Researcher: The starting design is a 90-residue minibinder against a limonene-1,2-epoxide hydrolase family protein from Alphaproteobacteria.

Target: MSGNAQDVVIGFCEAWDRSDIDAILGYLAPDVVYQNVPAPVMHGRDEAAQFLVPLLKKASKIEFKLLSIAVSASGDQVLTERLDRLHFATGVVDIPLMGIFVVRNGQISEWRDYADNGPVVAQFVEAKIDLSKLD

Starting binder: SEERRRKMRNAYKRAFLEMLESFLEDYEEEHGNEKVEELIELVKEAKEVLDDPEEFRKLFEELYERMREVFKNTPDDDAKLYYFIMWLFM

Modelled complex:
Amino acid sequence: MSGNAQDVVIGFCEAWDRSDIDAILGYLAPDVVYQNVPAPVMHGRDEAAQFLVPLLKKASKIEFKLLSIAVSASGDQVLTERLDRLHFATGVVDIPLMGIFVVRNGQISEWRDYADNGPVVAQFVEAKIDLSKLD
Amino acid sequence: SEERRRKMRNAYKRAFLEMLESFLEDYEEEHGNEKVEELIELVKEAKEVLDDPEEFRKLFEELYERMREVFKNTPDDDAKLYYFIMWLFM
């Protein structure tokens, strides 16, 4: 149980590191609940994809650097300390965060991230990321 | 100091809104969309209330929701990335 949930989340992070969009979405349950707390909740893999796919297309690389990982006593919740690093042509955005994943049937059914978003916005501004064009 | 940190946070908020305004102006020039013109005006309003945290939050949330409404069914991935960043900011 616990090894399975932990392996799912590690695999999810590795899929991000290799920019494998199909694998990333495949780790999400069809009815996943995704939130950057306290922003509005995204319901379902399709809604999450509408946000994640444009990000993946715009960035040259996105790393989910896994710094610490813990599994709940129940074995189905995985807590992560991460540095999510987004590489753009014009600069890098680093998002240090704590996240929790609920894993069911080998897929992520809940994904909540907690971050201080002020420094994140500053980095987008300093990088002057050109959001008006894709390749 | 707290005042210096607040001024720095507001400066970054202003700079982000200026990036968004420029994107929307380019979009409106290319596509001629009245709803996008309204978004541009809302961005300008949000910049004017940066020193009022409650009013800013209200306008920023409205701007986010209206951005989604205008662009959710378009093929424009850059517009979607903008309101994704706003979502992260909230």
């Amino acid at each position: 149980m616990s090894g399975n949930a932990q392996d799912v989340v590690i695999g999810f992070c590795e899929a991000w590191d290799r920019s494998d969009i199909d694998a990333i979405l495949g780790y999400l349950a069809p009815d996943v609940v995704y939130q950057n707390v306290p922003a509005p909740v995204m319901h379902g893999r399709d809604e999450a994809a509408q946000f994640l796919v444009p990000l993946l297309k715009k960035a040259s690389k996105i790393e989910f650097k896994l710094l610490s990982i813990a599994v709940s006593a129940s074995g189905d919740q995985v807590l992560t300390e991460r540095l999510d690093r987004l590489h753009f042509a014009t600069g890098v955005v680093d998002i240090p965060l704590m996240g929790i994943f609920v894993v069911r049937n080998g897929q992520i059914s809940e994904w909540r991230d907690y971050a201080d978003n002020g420094p994140v916005v500053a980095q987008f501004v300093e990088a002057k990321i050109d959001l008006s064009k894709l390749d | 100091s707290e005042e210096r940190r607040r001024k720095m946070r507001n400066a970054y908020k202003r700079a982000f809104l200026e990036m968004l305004e420029s994107f929307l102006e380019d979009y409106e020039e290319e596509h001629g969309n009245e709803k996008v013109e309204e978004l541009i005006e809302l961005v300008k309003e949000a910049k004017e209330v940066l020193d009022d945290p409650e009013e800013f939050r209200k306008l920023f949330e409205e701007l986010y929701e209206r951005m989604r409404e205008v662009f959710k069914n378009t093929p424009d991935d850059d517009a979607k990335l903008y309101y994704f960043i706003m979502w992260l900011f909230m």

How does it sit?

Modeller: Every structure and outcome here is computed, with nothing measured experimentally. The binder's fourth helix lies against target Phe51, Leu55, Phe124 and Leu131, while its first helix meets target Val125 and Glu126. Binder Arg68, Asp77 and Asp78 form salt bridges with target Glu47, Lys57 and Lys58, respectively.

Researcher: What does the binder swap p.Met90Arg do?

Modeller: Met90, the binder's last residue, rests on target Ala39 and Pro40. Predicted binding is weaker, so the starting design remains the current lead. The mutant has no reliable placement; a charged side chain may suit that nonpolar patch poorly.

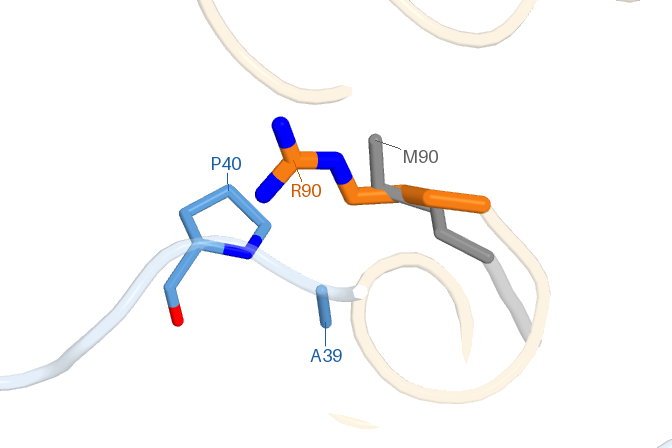
The swap p.Met90Arg is overlaid on the earlier pose, with the old side chain gray, the new one orange, and target Ala39 and Pro40 blue. Each close-up shows one of several predicted models, with close polar atoms joined by dashes; some don't hold up in repeat predictions, and the text doesn't count them.

Researcher: And p.Tyr82Gln?

Modeller: Tyr82, in the fourth helix, leans on target Leu131. The swap is expected to hurt and is dropped. No dependable pose emerges, perhaps because glutamine cannot cover the leucine as a ring does.

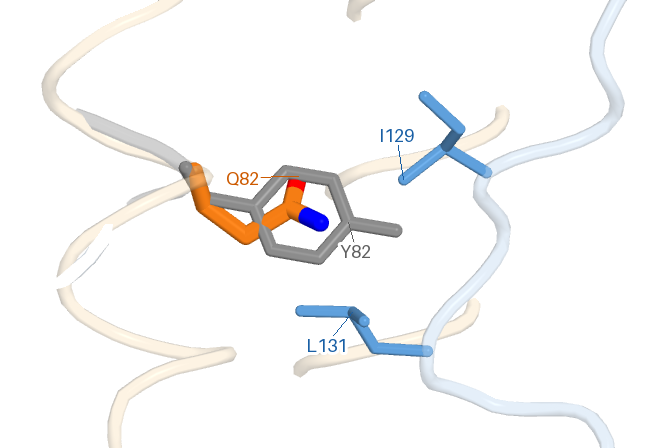
The swap p.Tyr82Gln is shown with target Ile129 and Leu131.

Researcher: What about p.Met19Gln + p.Phe84His?

Modeller: Met19, in the first helix, touches target Val125; Phe84, in the fourth, touches target Phe51 and Leu55. Predicted binding is far stronger, making this the current lead. The binder shifts: Gln19 hydrogen-bonds to the backbone of target Ile129 and meets Asp130, while His84 lies against target Gln50 and Phe51. Binder Leu81 and Leu88 gain contacts as Tyr83 and Trp87 lose some. An amide plausibly suits the loop's backbone better than methionine, but neither swap can be credited alone.

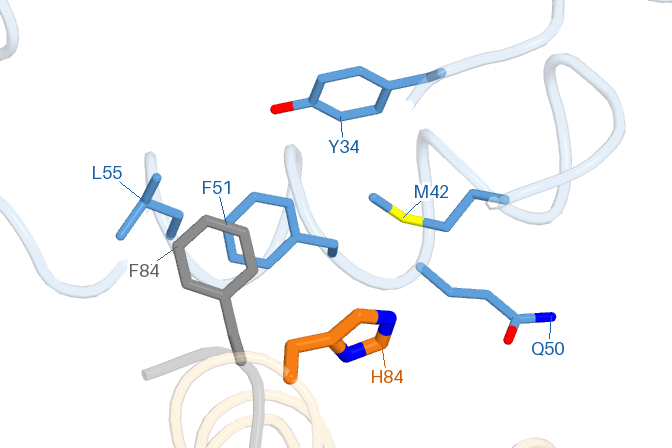
The swap p.Phe84His appears among target Tyr34, Met42, Gln50, Phe51 and Leu55.

Researcher: How does p.Lys72Gln fare?

Modeller: Lys72, in the third helix, only grazes target Gln50. The swap is predicted to be beneficial and joins the current lead. Gln72 grazes the same residue, so the contacts don't explain the gain.

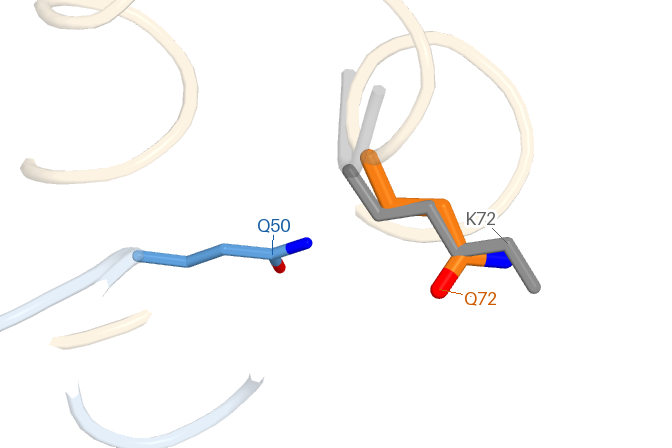
The swap p.Lys72Gln is drawn beside target Gln50.

Researcher: And p.Arg68Tyr + p.Asp78Ser?

Modeller: Arg68, in the third helix, pairs with target Glu47; Asp78, in the fourth, pairs with target Lys58 and touches Ser132. Together the swaps are expected to reduce affinity sharply, and neither is kept. The pose is uncertain. Both salt bridges are removed, but either swap could be responsible.

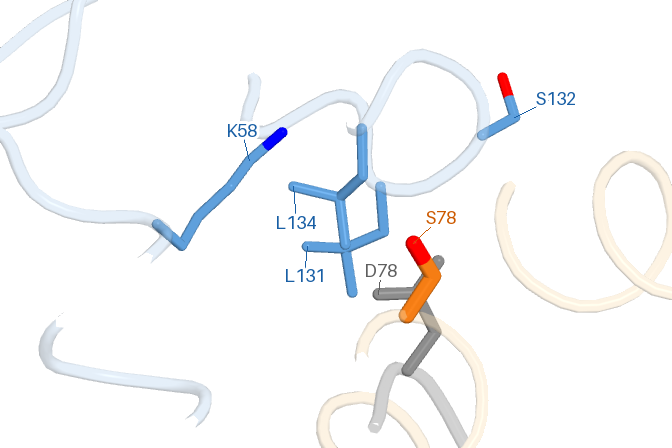
The swap p.Asp78Ser appears with target Lys58, Leu131, Ser132 and Leu134.

Researcher: What happens with p.Asn73Tyr + p.Tyr82Gln?

Modeller: Asn73, in a loop, has no lasting target contact. Tyr82 now lies on target Leu131 and Ser132, hydrogen-bonding to Asp130 and the Ser132 backbone. Predicted binding is much weaker, so the current lead stands. No clear pose results, plausibly because the tyrosine anchored that target loop.

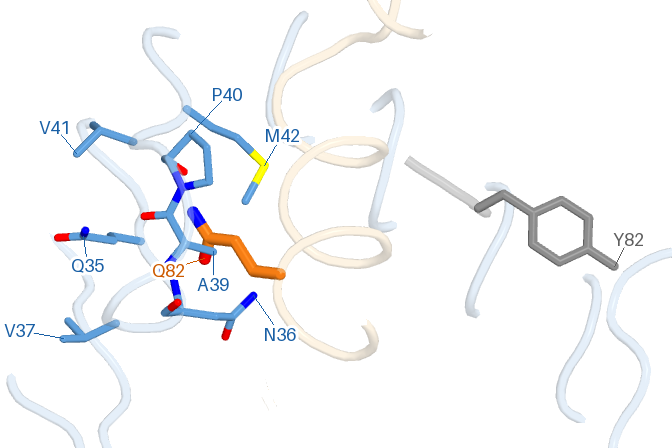
The swap p.Tyr82Gln is overlaid on the earlier pose, with target Gln35 through Met42.

Researcher: And p.Arg68Glu + p.Lys80Asn?

Modeller: Arg68 bridges to target Glu47, and Lys80, in the fourth helix, brushes target Gln50. The pair is predicted to be strongly deleterious and is discarded. Its placement is unresolved. Facing glutamates may repel, though that effect isn't isolated.

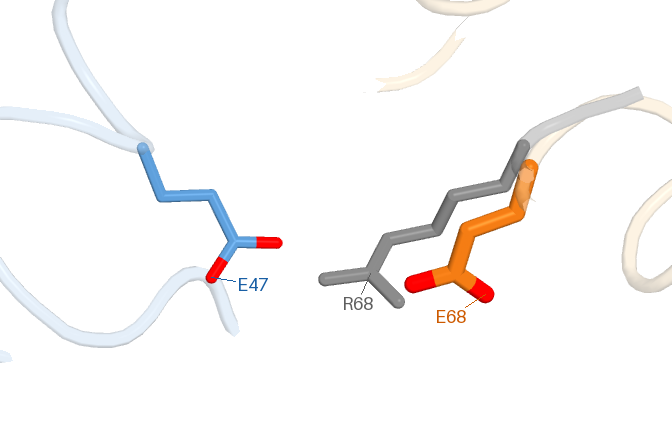
The swap p.Arg68Glu is overlaid on the earlier pose with target Glu47.

Researcher: What of p.Gln19Met + p.Tyr82Leu + p.Ile85Ala?

Modeller: Gln19 bonds to the backbone of target Ile129 and Leu131, Tyr82 holds the same loop, and Ile85, in the fourth helix, contacts target Phe124 and Leu131. This mutant is expected to hurt badly and is set aside. It lacks a trustworthy pose, probably from losing hydrogen bonds and nonpolar bulk together.

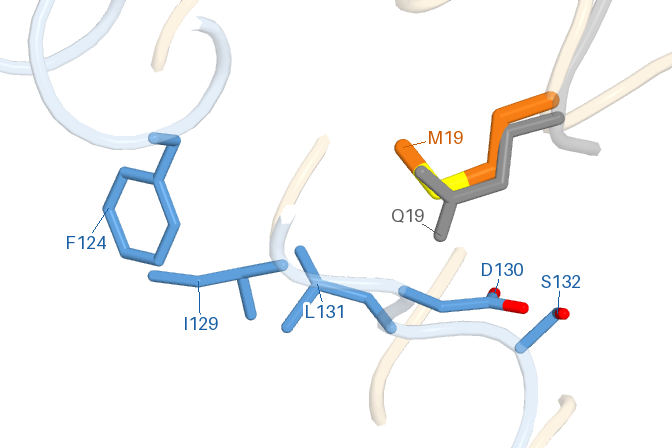
The swap p.Gln19Met is shown with target Phe124 and Ile129 through Ser132.

Researcher: And p.Gln72Thr + p.Leu88Tyr?

Modeller: Gln72 skims target Gln50; Leu88, in the fourth helix, sits against target Asn117 and Val120. Predicted binding is far weaker, and both swaps are dropped. The binder cannot be placed reliably. Tyrosine may be too large for the leucine's space, though threonine could contribute.

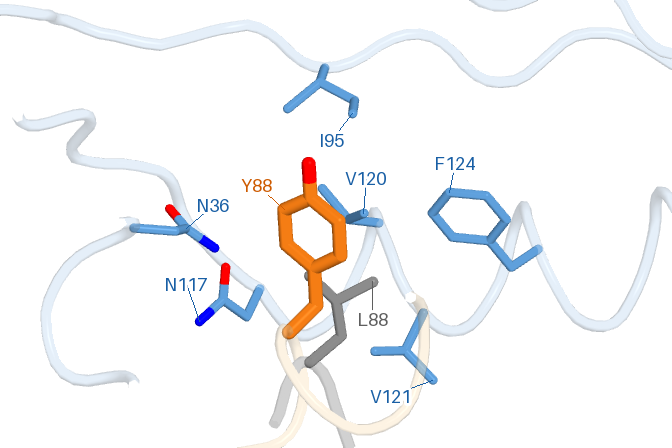
The swap p.Leu88Tyr appears among target Asn36, Asn117, Val120 and Phe124.

Researcher: How about p.Thr74Ser + p.Ala79Gly + p.Tyr82Gln?

Modeller: Binder Thr74, in a loop, and Ala79, in the fourth helix, make no steady contact, whereas Tyr82 grips target Asp130 through Ser132. The combination is expected to reduce affinity greatly and isn't kept. No firm pose appears; glycine may loosen the helix, compounding the ring's loss.

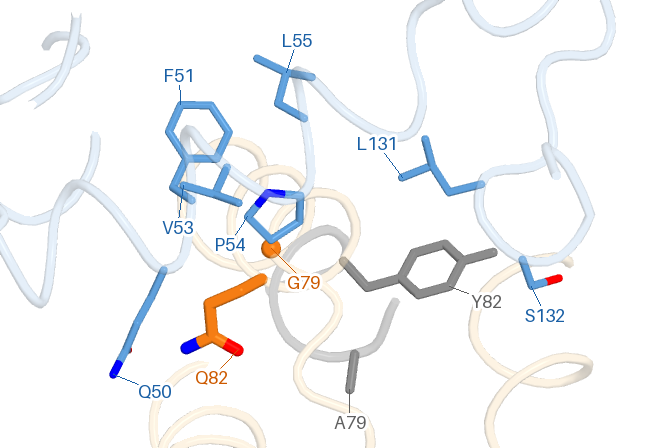
The swaps p.Ala79Gly + p.Tyr82Gln are overlaid on the earlier pose, with target Phe51, Pro54, Leu131 and Ser132.

Researcher: And p.Asp78Asn + p.Tyr82Lys?

Modeller: Asp78 pairs with target Lys58, and Tyr82 covers target Leu131 and Ser132. The mutant is predicted to be highly deleterious, leaving the current lead unchanged. Asn78 hydrogen-bonds to target Lys58 and Lys82 forms a salt bridge with target Asp135, but binder Gln19 loses its bond to target Ile129. The new polar contacts apparently cannot replace what is lost.

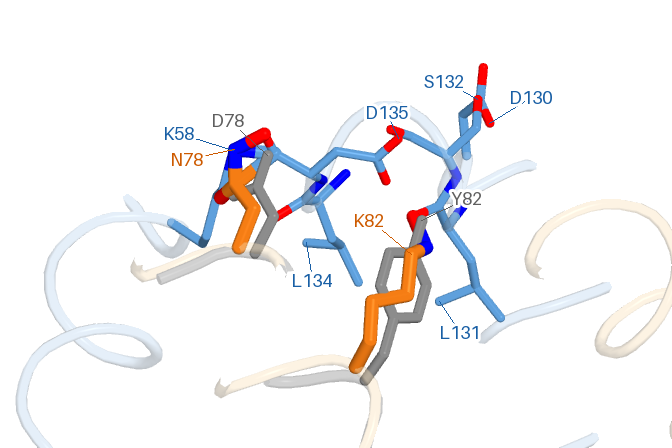
The swaps p.Asp78Asn + p.Tyr82Lys are drawn with target Lys58, Leu131, Ser132 and Asp135.

Researcher: What does p.Met8Arg + p.Ala15Val + p.Gly32Pro do?

Modeller: In the first helix, Ala15 touches target Val125; neither Met8 there nor loop residue Gly32 has a regular partner. Predicted binding is weaker, so none carries forward. Val15 keeps its contact and binder Leu88 gains target Phe124, but Gln19 loses its bond to target Leu131. Valine might nudge the helix, or proline strain the loop.

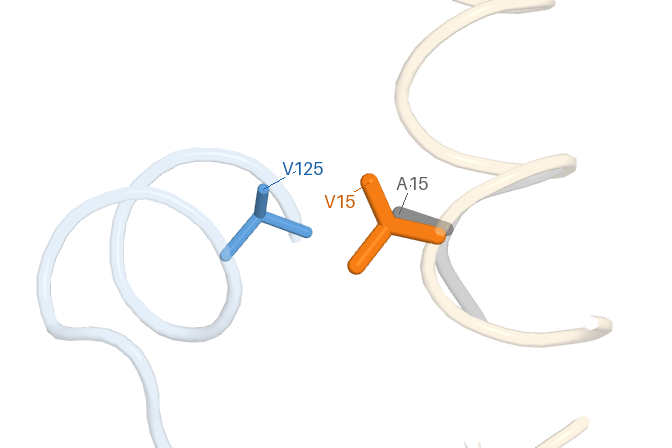
The swap p.Ala15Val is shown beside target Val125.

Researcher: And p.Asn33Ser + p.Leu39Ile + p.Asp78Ser?

Modeller: Asn33, in a loop, and Leu39, in the second helix, lack steady target contacts; Asp78 meets target Lys58 and Ser132. This mutant is expected to enhance affinity and becomes the current lead. Ser78 hydrogen-bonds to the backbone of target Leu131, binder Lys80 bonds to target Gln50, and binder Tyr12 and Asp77 add packing on target Glu126 and Leu134, respectively. Binder Arg68 loses its salt bridge.

A small hydroxyl may fit the target loop well, although the other swaps could matter. Since Ser78 is tolerated here, Tyr68 becomes the likelier problem in their earlier pairing.

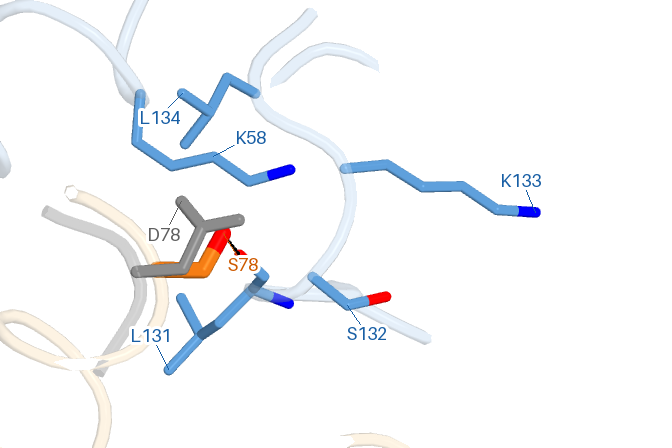
The swap p.Asp78Ser appears with target Lys58 and Leu131 through Leu134.

Researcher: What about p.Asp51Glu + p.Glu69Ala + p.Met90Arg?

Modeller: Binder Asp51 and Met90, in loops, and Glu69, in the third helix, have no persistent target contacts in the current lead. The swaps are expected to hurt severely and are dropped. The pose is unreliable, and the contacts offer no explanation.

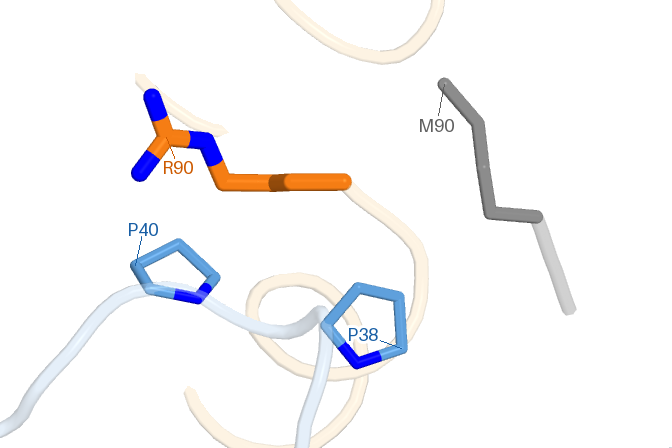
The swap p.Met90Arg is overlaid on the earlier pose with target Pro38 and Pro40.

Researcher: And p.Ala79Gly + p.Tyr82Gln?

Modeller: Ala79 has no steady partner; Tyr82 covers target Leu131 and bonds to the Ser132 backbone. Predicted binding is much weaker, and the current lead stays. No convincing placement emerges, again suggesting a need for the ring, possibly also for a firm helix.

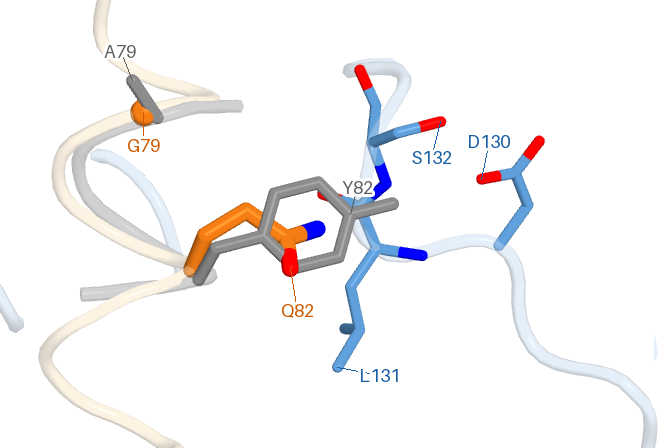
The swaps p.Ala79Gly + p.Tyr82Gln are shown with target Asp130, Leu131 and Ser132.

Researcher: How does p.Pro53Glu + p.Tyr82Gln fare?

Modeller: Pro53, in the third helix, makes no lasting contact, while Tyr82 holds target Leu131 and Ser132. The pair is predicted to be strongly deleterious and is discarded. Gln82 still touches target Leu131 but lacks the bond to Ser132, and binder Gln19 lets go of target Ile129 and Asp130. Binder Arg68 regains its salt bridge, apparently too little to offset the loosened loop.

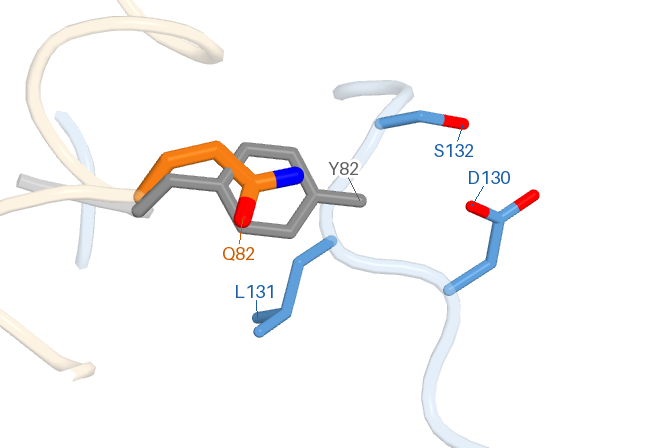
The swap p.Tyr82Gln is drawn with target Asp130, Leu131 and Ser132.

Researcher: And p.Ala15Val + p.Arg68Tyr + p.Tyr82Gln?

Modeller: Ala15 now just brushes target Val125, Arg68 has no stable partner, and Tyr82 rests on target Leu131 and Ser132. A large reduction in affinity is expected, so none is kept. The pose is undetermined. Losing tyrosine is a likely contributor, since that swap is also predicted to hurt alone.

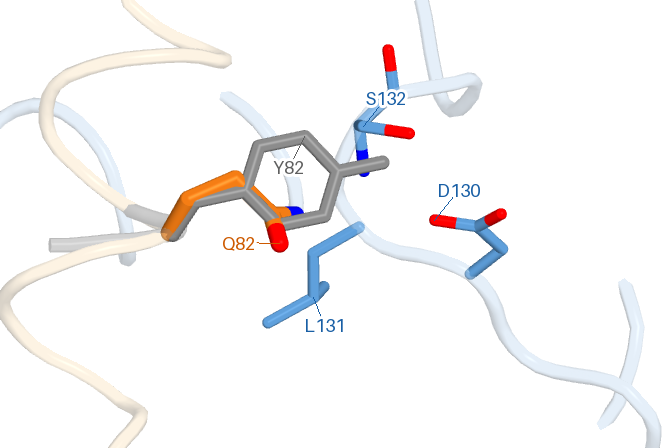
The swap p.Tyr82Gln appears beside target Asp130 through Ser132.

Researcher: What of p.Tyr82Gln + p.His84Phe + p.Ile85Ala?

Modeller: Tyr82 meets target Leu131 and Ser132, His84 target Met42 and Phe51, and Ile85 target Phe124 and Leu131. Predicted binding is far weaker, and the mutant is dropped. It has no dependable pose. Reduced packing around target Leu131 is a plausible cause; the restored phenylalanine's effect cannot be separated.

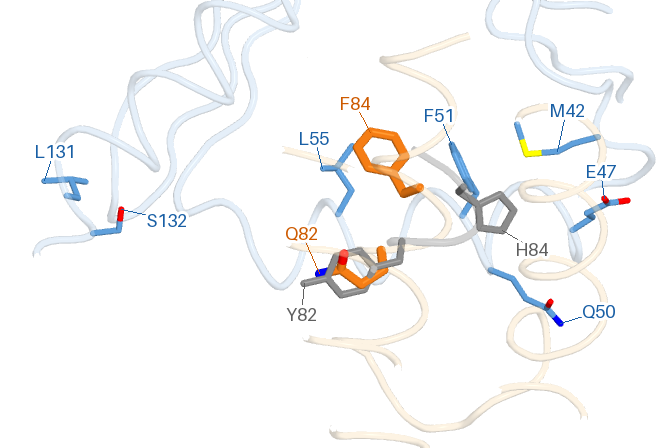
The swaps p.Tyr82Gln + p.His84Phe are shown with target Met42, Phe51, Leu131 and Ser132.

Researcher: And p.Gln72Leu + p.Tyr82Leu + p.Ile85Ala?

Modeller: Gln72 grazes target Gln50, Tyr82 holds target Leu131 and Ser132, and Ile85 contacts target Phe124 and Leu131. These swaps are expected to hurt greatly and aren't retained. Leu72 makes only glancing contact, Leu82 packs without the hydrogen bond, and Ala85 scarcely reaches target Leu131. Binder Ser78 moves its bond to target Ser132, while Leu88 and Phe89 lose target Val120 and Phe124, respectively. The smaller side chains probably underfill this surface.

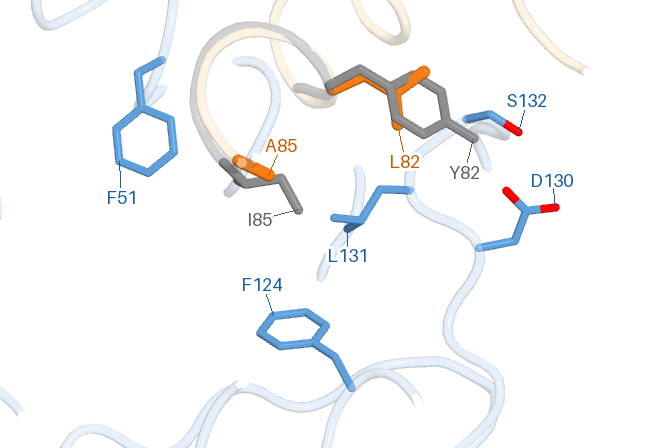
The swaps p.Tyr82Leu + p.Ile85Ala appear with target Phe51, Phe124 and Asp130 through Ser132.

Researcher: Which design comes out best overall?

Modeller: The one carrying p.Met19Gln + p.Asn33Ser + p.Leu39Ile + p.Lys72Gln + p.Asp78Ser + p.Phe84His. Its predicted binding is far stronger than the starting design's, and its interface is modelled with confidence.

Final binder: SEERRRKMRNAYKRAFLEQLESFLEDYEEEHGSEKVEEIIELVKEAKEVLDDPEEFRKLFEELYERMREVFQNTPDDSAKLYYHIMWLFM

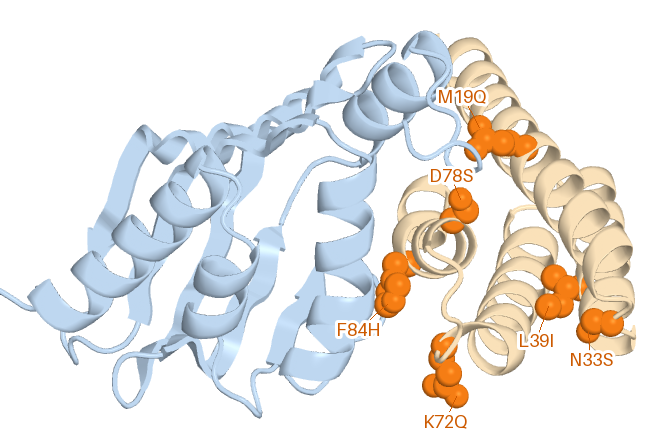
The final complex shows the target in pale blue and the binder in pale orange, with side chains that differ from the start as orange spheres.

Researcher: So what does this target want from a binder?

Modeller: The predictions favor packing and backbone hydrogen bonds along the target loop from Ile129 to Ser132. The binder supplies an aromatic ring with a hydroxyl at Tyr82, an amide at Gln19 and a small hydroxyl at Ser78, though the last two arrived alongside other swaps.

They also favor nonpolar bulk at binder Leu81, Ile85, Leu88 and Phe89, covering target Leu55, Val120, Phe124 and Leu131. Around these, binder His84 meets target Met42 and Phe51, Trp87 meets target Ala39 and Pro40, Tyr12 bonds to target Glu126, and Asp77 pairs with target Lys57. Several of those positions are never varied, so their roles rest on modelled contacts. Glutamine is preferred to lysine at binder position 72, and the salt bridges to target Glu47 and Lys58 appear dispensable.

In the binder, the predictions argue most clearly against glutamine at 82 and arginine at 90. On the evidence of combined swaps only, they also disfavor leucine or lysine at 82, alanine at 85, tyrosine at 88, and tyrosine or glutamate at 68.